# Fitting a nanobody to a helical WXG100 surface

How can one binder cover an oily patch while satisfying the charged side chains beside it? Hydrophobic groups benefit from leaving water, whereas charges need compensating partners. Our target, a WXG100 family type VII secretion target protein from Ruminococcus, presents both along its helices.

Target sequence: MSEHTIRAQTEHPEEAILAFSKELGEYVDTMSRLFLQLKQEHANMHDFWRGEQYDRFSAFLDATVADAVKQLKLLHAMEGDLARKAKLLREAQRQ

Starting nanobody: EVQLVESGGGLVQAGGSLRLSCVASGIFSFLFRVAWYRQPPGNERDWVATIKSGEIDYADSVKGRFTVSRDNAKNTLYLQMNSLEPEDTATYYCWDRVLKIWGQGTLVTVSS

Here is the predicted structure of the unmutated complex.
Amino acid sequence: MSEHTIRAQTEHPEEAILAFSKELGEYVDTMSRLFLQLKQEHANMHDFWRGEQYDRFSAFLDATVADAVKQLKLLHAMEGDLARKAKLLREAQRQ
Amino acid sequence: EVQLVESGGGLVQAGGSLRLSCVASGIFSFLFRVAWYRQPPGNERDWVATIKSGEIDYADSVKGRFTVSRDNAKNTLYLQMNSLEPEDTATYYCWDRVLKIWGQGTLVTVSS
Repeated sequence: MSEHTIRAQTEHPEEAILAFSKELGEYVDTMSRLFLQLKQEHANMHDFWRGEQYDRFSAFLDATVADAVKQLKLLHAMEGDLARKAKLLREAQRQ
Repeated sequence: EVQLVESGGGLVQAGGSLRLSCVASGIFSFLFRVAWYRQPPGNERDWVATIKSGEIDYADSVKGRFTVSRDNAKNTLYLQMNSLEPEDTATYYCWDRVLKIWGQGTLVTVSS
């Protein structure tokens, strides 16, 4: 089953590219939700955790989230580019 | 906090036009995968249009009359509604499929 799936994707590269684009989109969506959840949980901790170590962790988390935002935007652009290329290849192969 | 806010609804005569806005705010509110839905009075929520990865799909009932567009600088999705009919009367919602959140809705009433 797994070997058959791999061979099918290799023989039809546009299908493999489209499948990867879909998985990349799922990654982007999942990571967006997880980072949002992490930010919310960290903000909630301020009720119980205060002081310099909390502030330093907050600064680290803010920088991490800012980098994640940039990377997720780039991955989304790649998702779109791959999907468009796969569709063009598919249409060229059909006729 | 993450929010979607629709606006631009109102009362319009049949044959008229309206432009709805969906403004996203909050971290990770990118509007990557967003849809417009509408809920006619007393009915279930119906799909209107979807935008994802630059590709836009429309329900058959609105094709040619409704157009989705996006302003990335303003983080805003638009629904331009032309040739409005009384059947288009509904509360219109935007839905962010990534974050799984709805806006509050904006009411469109089309009178004959």

All structures and binding effects here are computed by a model rather than measured. Numbering runs sequentially along each chain and follows no antibody scheme. Target residues are always marked as such, and all others belong to the nanobody. Each variant is built on and compared with the template, meaning the best design so far.

## CDR1 and the neighbouring loops

Problem 1. Phe28 lies against target Ser32, Phe35, Leu36, Val65, Val69 and Leu72. Phe30 meets target Val69 and Lys73, and Lys100 sits near target Arg33. Is Phe28Pro + Phe30Tyr + Lys100Arg expected to be affinity-enhancing or affinity-reducing?

Solution. Expected to be strongly reducing. The model cannot place this variant reliably. Proline removes a large hydrophobic ring and constrains the backbone, a plausible cause, though the mutations are not separated here.

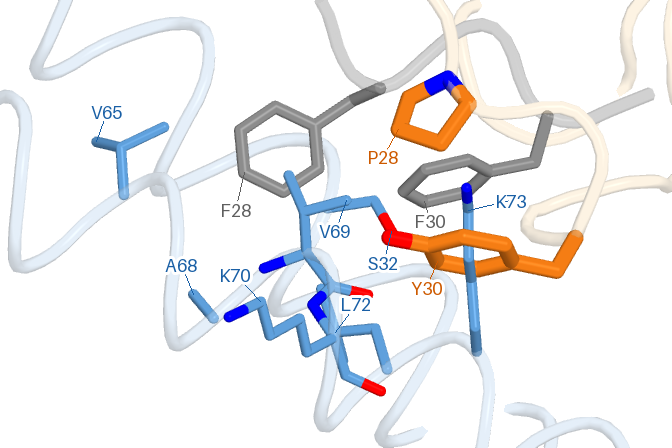
Phe28Pro + Phe30Tyr, overlaid on the template's pose near target Val65, Val69 and Lys73, with old side chains gray, new ones orange and target residues blue. In every panel, a dashed line is a polar contact in that particular model; a bond that most other predictions lack is treated as absent in the text.

Problem 2. Ile27 touches target Val65 and Val69, and Leu99 touches target Leu36. Binder Arg33 forms salt bridges with target Asp29 and Glu79 and a hydrogen bond to the backbone of target Gly25. What happens to predicted binding with Ile27Leu + Arg33Gly + Leu99Ile?

Solution. It gets much weaker, and no dependable pose emerges. Exchanging leucine and isoleucine is conservative, so suspicion falls on glycine, which cannot pair with the target's acids.

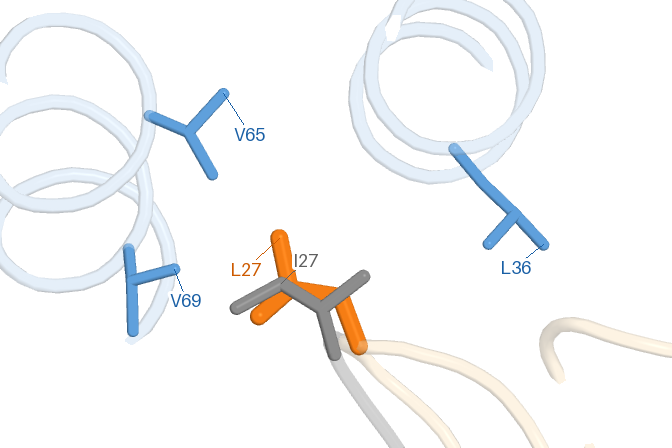
Ile27Leu beside target Leu36, Val65 and Val69.

Problem 3. Ser53 only grazes target His76 and Glu79, while binder Arg33 and Leu99 make the contacts just described. Is modelled binding preserved, improved or reduced following Arg33Gly + Ser53Asn + Leu99Tyr?

Solution. Greatly reduced, again with uncertain placement. The recurring loss of binder Arg33 strengthens the case for its salt bridges without proving it.

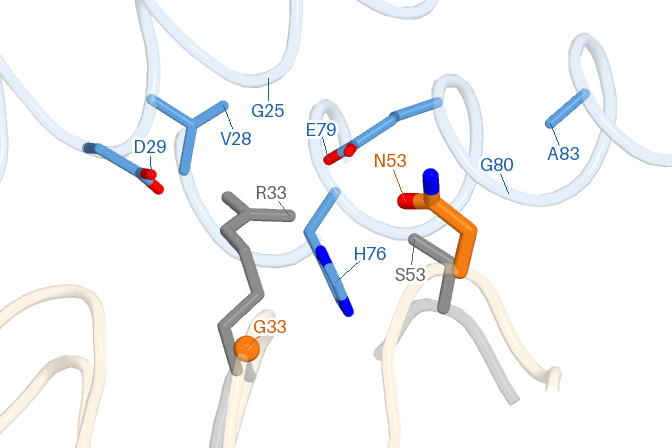
Ser53Asn + Arg33Gly, overlaid on the template's pose near target Asp29, His76 and Glu79.

Problem 4. Lys100 holds its positive charge close to that of target Arg33. Is Lys100Arg alone expected to enhance or reduce affinity?

Solution. Expected to do neither, so the template keeps lysine. The new arginine rests against target Arg33, but the like charges remain close, which may limit any benefit. This points to the CDR1 mutations as the likelier trouble in the first variant.

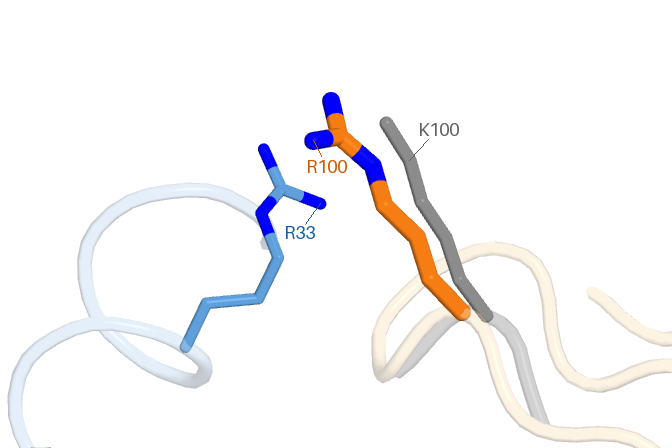
Lys100Arg next to target Arg33.

Problem 5. Phe32 contacts target Val28, Lys73 and His76, Ile27 covers target Val65 and Val69, and binder Arg33 bridges the target's acids. What happens to predicted binding if we go with Ile27Tyr + Phe32Tyr + Arg33Ile?

Solution. It weakens sharply, leaving no trustworthy contacts to inspect. Isoleucine cannot replace the salt bridges, and the tyrosines may also fit poorly.

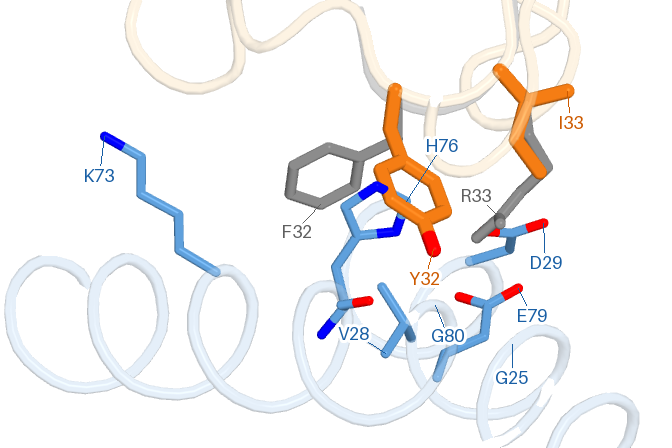
Phe32Tyr + Arg33Ile, overlaid on the template's pose near target Val28, Asp29, His76 and Glu79.

## Around the target's acids and His76

Problem 6. Ser53 lightly brushes target His76 and Glu79, and Arg97 hardly reaches target Arg33. Val98 leans on target Asp29 and has a backbone hydrogen bond with target Arg33. Is computed binding preserved, improved or reduced following Ser53His + Arg97Met + Val98Thr?

Solution. Improved, and this variant becomes the template. His53 settles against target His76, Glu79 and Gly80, hydrogen bonding to the glutamate. Thr98 keeps valine's contacts and adds a hydrogen bond to target Asp29, while Met97 stays marginal. Fuller coverage at 53 and a hydroxyl beside an acid at 98 are both plausible gains, but neither is isolated.

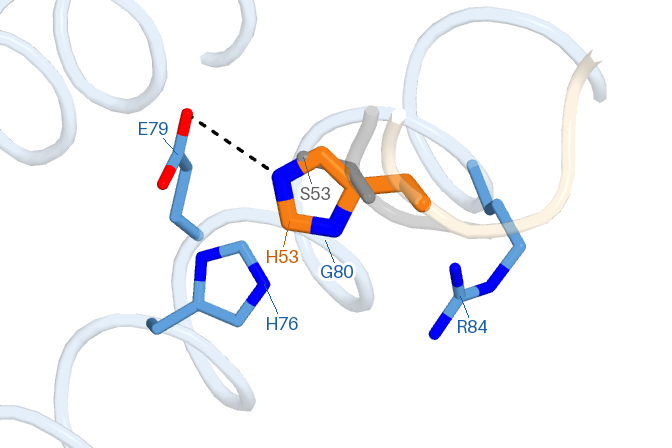
Ser53His beside target His76, Glu79, Gly80 and Arg84.

Problem 7. Phe30 touches target Val69 and Lys73, Phe32 touches target Val28, Lys73 and His76, and Glu55 forms a salt bridge with target Lys87. Is Phe30Leu + Phe32Leu + Glu55Ile expected to be affinity-enhancing or affinity-reducing?

Solution. Expected to be reducing. Leu30 keeps the same partners, but Leu32 loses target Val28 and Lys73, and the salt bridge disappears. New backbone hydrogen bonds involving target His76 and Arg84 apparently do not compensate. The cost could lie at 32, 55 or both.

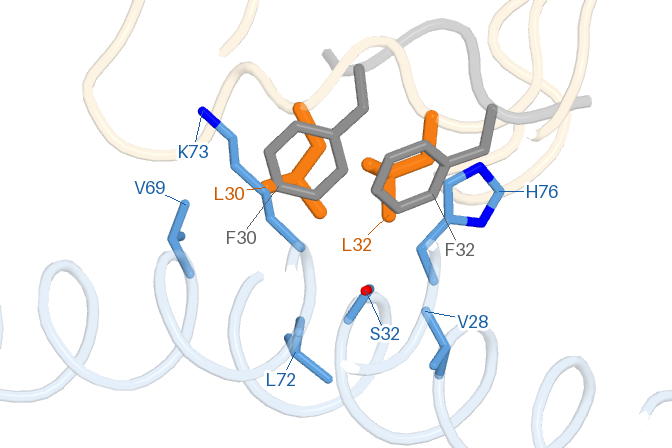
Phe32Leu + Phe30Leu near target Val28, Val69, Lys73 and His76.

Problem 8. The ring of Phe32 spans target Val28, Lys73 and His76. What happens to modelled binding with Phe32Tyr alone?

Solution. It gets weaker. Of those partners, tyrosine retains only target His76. Since the sole addition is a hydroxyl, the site probably lacks the room or the polar partner to accommodate it.

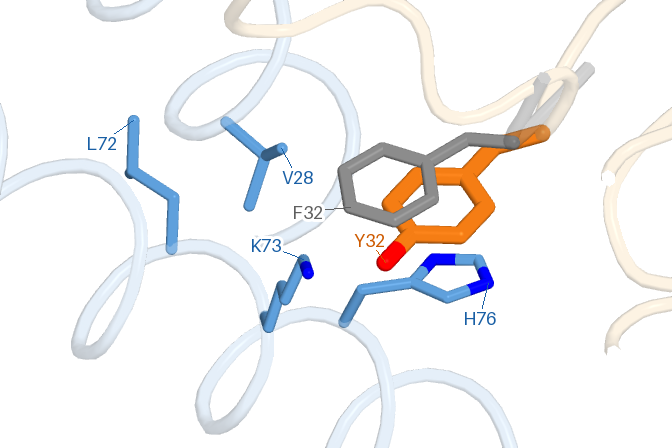
Phe32Tyr among target Val28, Leu72, Lys73 and His76.

Problem 9. His53 contacts target His76, Glu79 and Gly80, with a hydrogen bond to the glutamate. Is predicted binding preserved, improved or reduced following His53Tyr?

Solution. Preserved, and histidine stays in the template. Tyrosine lies against target Glu79 alone, without the hydrogen bond. The contacts do not explain this tolerance, but that particular bond seems dispensable.

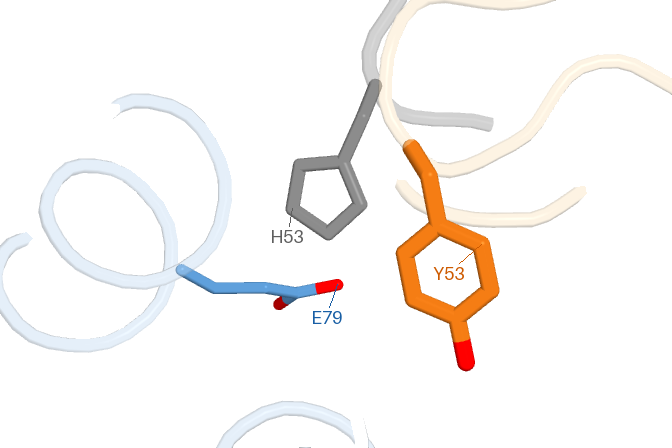
His53Tyr beside target Glu79, with the template overlaid on the variant's pose.

## The hydrophobic patch and its flanks

Problem 10. Phe28 sits in the patch formed by target Phe35, Leu36, Val65, Val69 and Leu72, beside target Ser32. Is Phe28Gln expected to enhance or reduce affinity?

Solution. Expected to reduce it greatly. Glutamine merely skims target Ser32 and Val69, and neighbouring Ile27 loses its hold on that valine. A polar amide is costly to remove from water, and this oily patch presumably offers little in return.

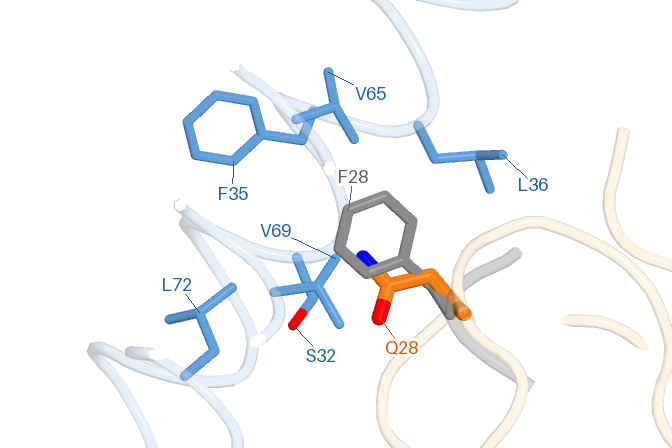
Phe28Gln among target Phe35, Leu36, Val65, Val69 and Leu72.

Problem 11. Ile27 covers target Val65 and Val69, Phe32 meets target Val28, Lys73 and His76, and Glu55 pairs with target Lys87. What happens to computed binding with Ile27Thr + Phe32Leu + Glu55Asn?

Solution. It falls steeply, and the model finds no convincing arrangement. Shrinking hydrophobic side chains while removing a charge may weaken too much of the interface at once.

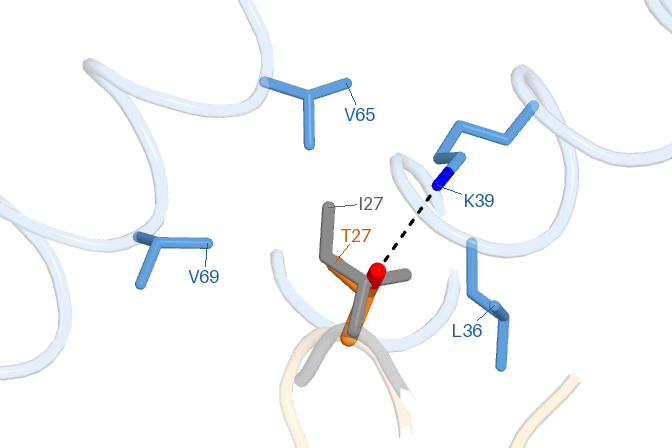
Ile27Thr near target Leu36, Lys39, Val65 and Val69.

Problem 12. Binder Arg33 bridges target Asp29 and Glu79, which also hydrogen bond with binder Thr98 and His53, respectively. Is predicted binding preserved, improved or reduced following Arg33Lys + His53Gly + Thr98Asn?

Solution. Heavily reduced, with the pose unresolved. Keeping a positive charge at 33 is insufficient in this combination. Lysine lacks arginine's broad, flat hydrogen-bonding group, although the other mutations may matter as much.

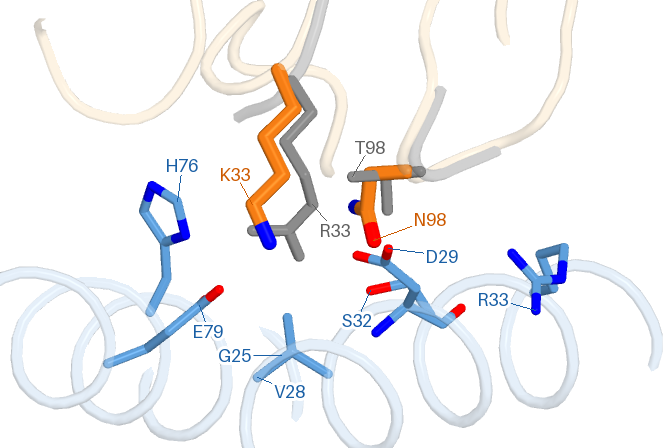
Arg33Lys + Thr98Asn, overlaid on the template's pose near target Gly25, Asp29, Arg33 and Glu79.

Problem 13. Phe32 touches target Val28, Lys73 and His76, Met97 grazes target Asp29 and Arg33, and Leu99 meets target Ser32 in this template. Is Phe32Tyr + Met97Leu + Leu99Val expected to be affinity-enhancing or affinity-reducing?

Solution. Expected to be strongly reducing. Tyr32 loses target Lys73, Leu97 stays peripheral, and Val99 contacts target Leu36. Ile27 also leaves target Val65 and Val69 for target Leu36. Tyrosine is already unfavorable alone, and the wider rearrangement may add to its cost.

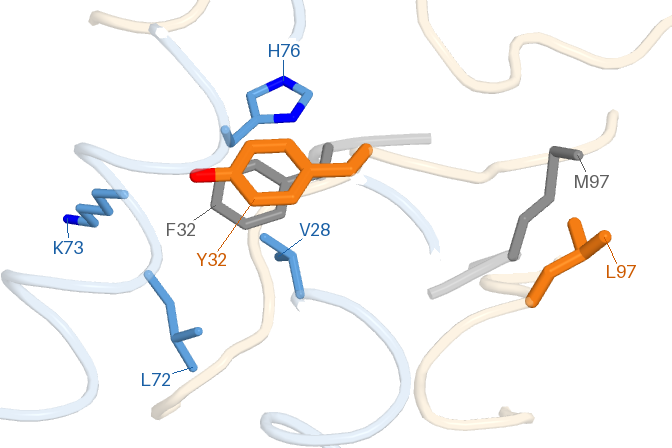
Phe32Tyr + Met97Leu, with target Val28, Leu72, Lys73 and His76.

Problem 14. Ile27 and Phe28 cover the hydrophobic patch, with Phe30 alongside on target Val69 and Lys73. What happens to predicted binding if we go with Ile27Asp + Phe28Leu + Phe30Trp?

Solution. It gets weaker. Asp27 gains a salt bridge to target Lys39 but approaches the like charge of target Asp62. Leu28 no longer reaches target Val65 or Leu72, while Trp30 keeps the old partners. Lost hydrophobic coverage and repulsion probably outweigh the new charge pair.

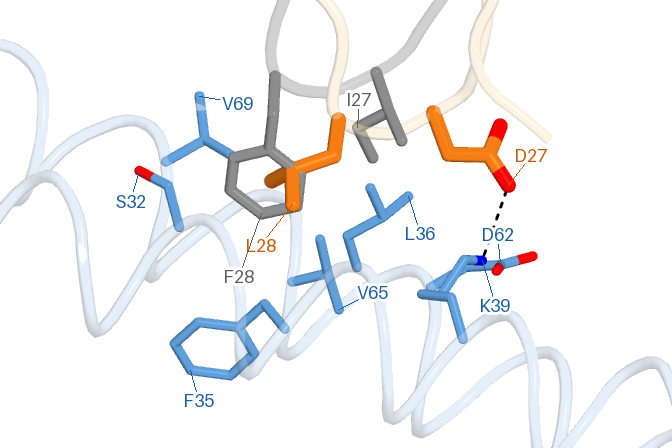
Phe28Leu + Ile27Asp near target Phe35, Lys39, Asp62 and Val65.

Problem 15. Phe28 occupies the patch, binder Arg33 pairs with target Asp29 and Glu79, and Glu55 pairs with target Lys87. Is modelled binding preserved, improved or reduced following Phe28Ile + Arg33Pro + Glu55Asp?

Solution. Severely reduced, and the complex is too uncertain to interpret. Proline removes the positive charge and could distort the backbone, while the smaller side chains at 28 and 55 may fall short of their partners.

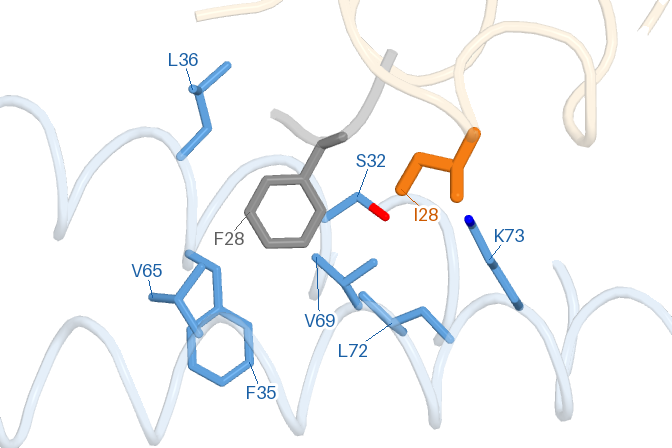
Phe28Ile, overlaid on the template's pose near target Phe35, Leu36, Val65 and Val69.

Problem 16. Phe28 fills the patch, Phe32 lies by target Val28, Lys73 and His76, and Glu55 reaches target Lys87. Is Phe28Met + Phe32Gln + Glu55Asp expected to enhance or reduce affinity?

Solution. Expected to reduce it greatly, with no credible docking. Binder Arg33 is still present, so its salt bridges apparently cannot hold the interface when both rings are replaced and the acid at 55 is shortened.

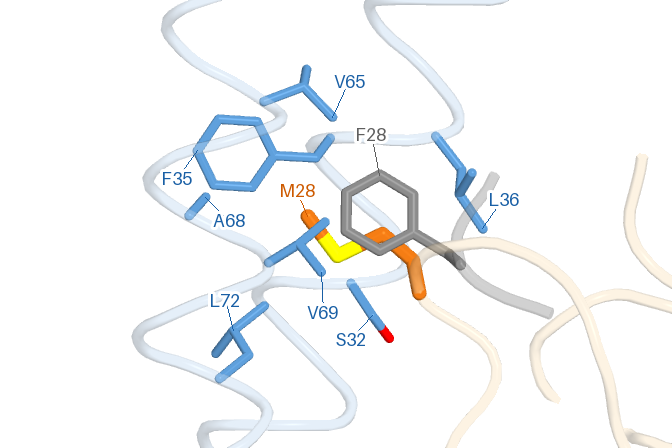
Phe28Met among target Phe35, Leu36, Val65, Val69 and Leu72.

## CDR1 and CDR3 contacts

Problem 17. Phe30 rests against target Val69 and Lys73. What happens to predicted binding with Phe30Leu alone?

Solution. It improves, and this variant becomes the template. Leu30 makes only faint contact with target Ser32, Val69 and Lys73. Elsewhere, Glu1 and Phe28 gain target Lys39, Ile27 trades target Val69 for target Ala66, and Phe28 loses target Leu72. The smaller side chain may let the loop settle differently, though these exchanges do not clearly explain the gain. The same mutation appears in variant 7, where its companions probably mask the benefit.

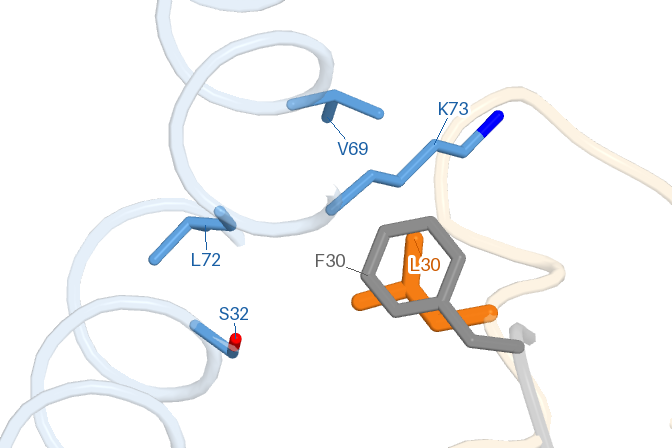
Phe30Leu beside target Ser32, Val69, Leu72 and Lys73.

Problem 18. Met97 makes only glancing contact with target Arg33. Is computed binding preserved, improved or reduced following Met97Arg, a return to the starting residue?

Solution. Preserved, and the template keeps methionine. Arginine is similarly peripheral, which suggests that the gain in variant 6 comes from position 53, position 98 or both.

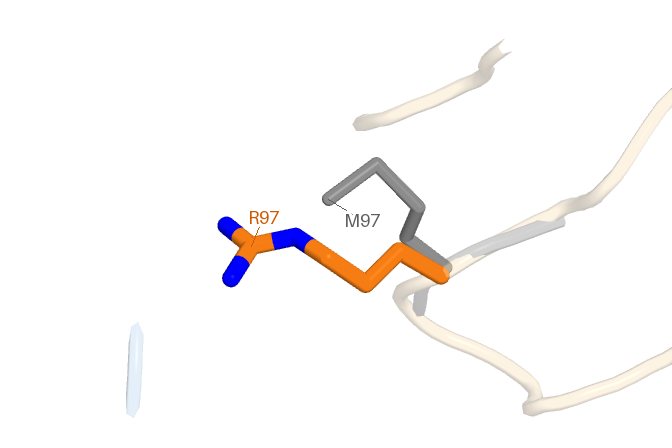
Met97Arg, with no target residue close enough to be drawn.

Problem 19. Leu30 skims target Ser32, Val69 and Lys73, Thr98 hydrogen bonds to target Asp29, and Lys100 lies against target Arg33. Is Leu30Pro + Thr98Asp + Lys100Gln expected to be affinity-enhancing or affinity-reducing?

Solution. Expected to be strongly reducing, with no reliable placement. Asp98 would put a negative charge beside target Asp29, and proline may bend CDR1 out of shape. Either could outweigh any relief from removing the charge at 100.

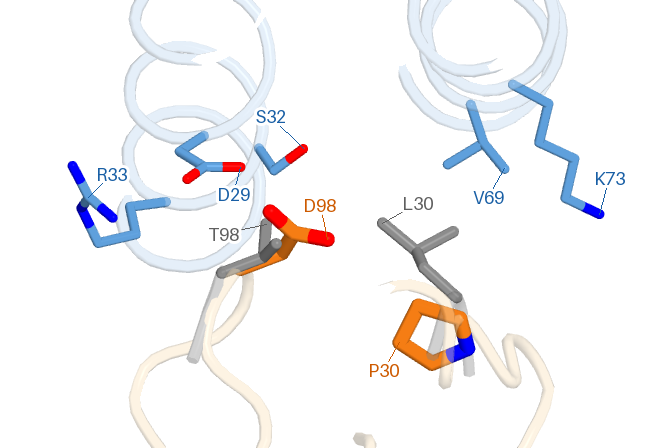
Thr98Asp + Leu30Pro, overlaid on the template's pose near target Asp29, Arg33, Val69 and Lys73.

## The whole interface

The best design carries Phe30Leu + Ser53His + Arg97Met + Val98Thr. Its predicted binding is far better than that of the starting nanobody, and the model has moderate confidence in its interface.

Final nanobody: EVQLVESGGGLVQAGGSLRLSCVASGIFSLLFRVAWYRQPPGNERDWVATIKHGEIDYADSVKGRFTVSRDNAKNTLYLQMNSLEPEDTATYYCWDMTLKIWGQGTLVTVSS

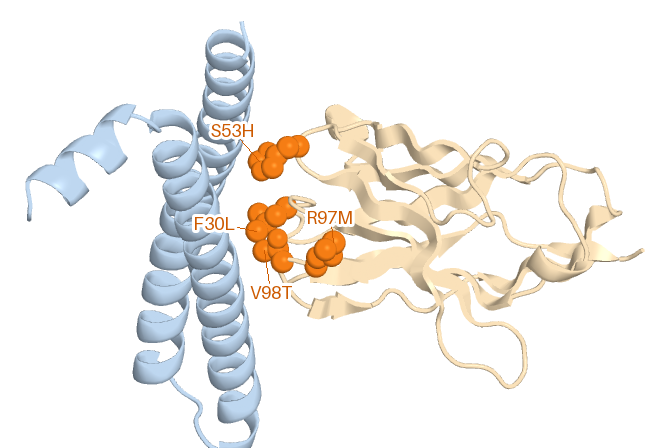
The final complex, with the target pale blue, the binder pale orange and side chains that differ from the start as orange spheres.

The predictions favor phenylalanine at 28, against target Phe35, Leu36, Val65 and Val69, and at 32, against target Val28, Leu72, Lys73 and His76. Single mutations support both choices, since glutamine at 28 and even tyrosine at 32 weaken predicted binding. Ile27 and Leu99 extend the hydrophobic coverage, while position 30 does better with leucine than with phenylalanine.

On the polar side, the favored arrangement has binder Arg33 between target Asp29 and Glu79, threonine at 98 beside target Asp29, histidine or tyrosine at 53 against target Glu79, and Glu55 opposite target Lys87. This evidence is less direct because it comes mostly from combined mutations. Position 97 accepts methionine or arginine, and position 100 accepts lysine or arginine.

The predictions argue against making the hydrophobic contacts more polar, replacing binder Arg33 or Glu55, placing an acid beside a target acid, or introducing proline into CDR1. They favor a binder that covers the oily surface closely and gives the neighbouring charges complementary partners.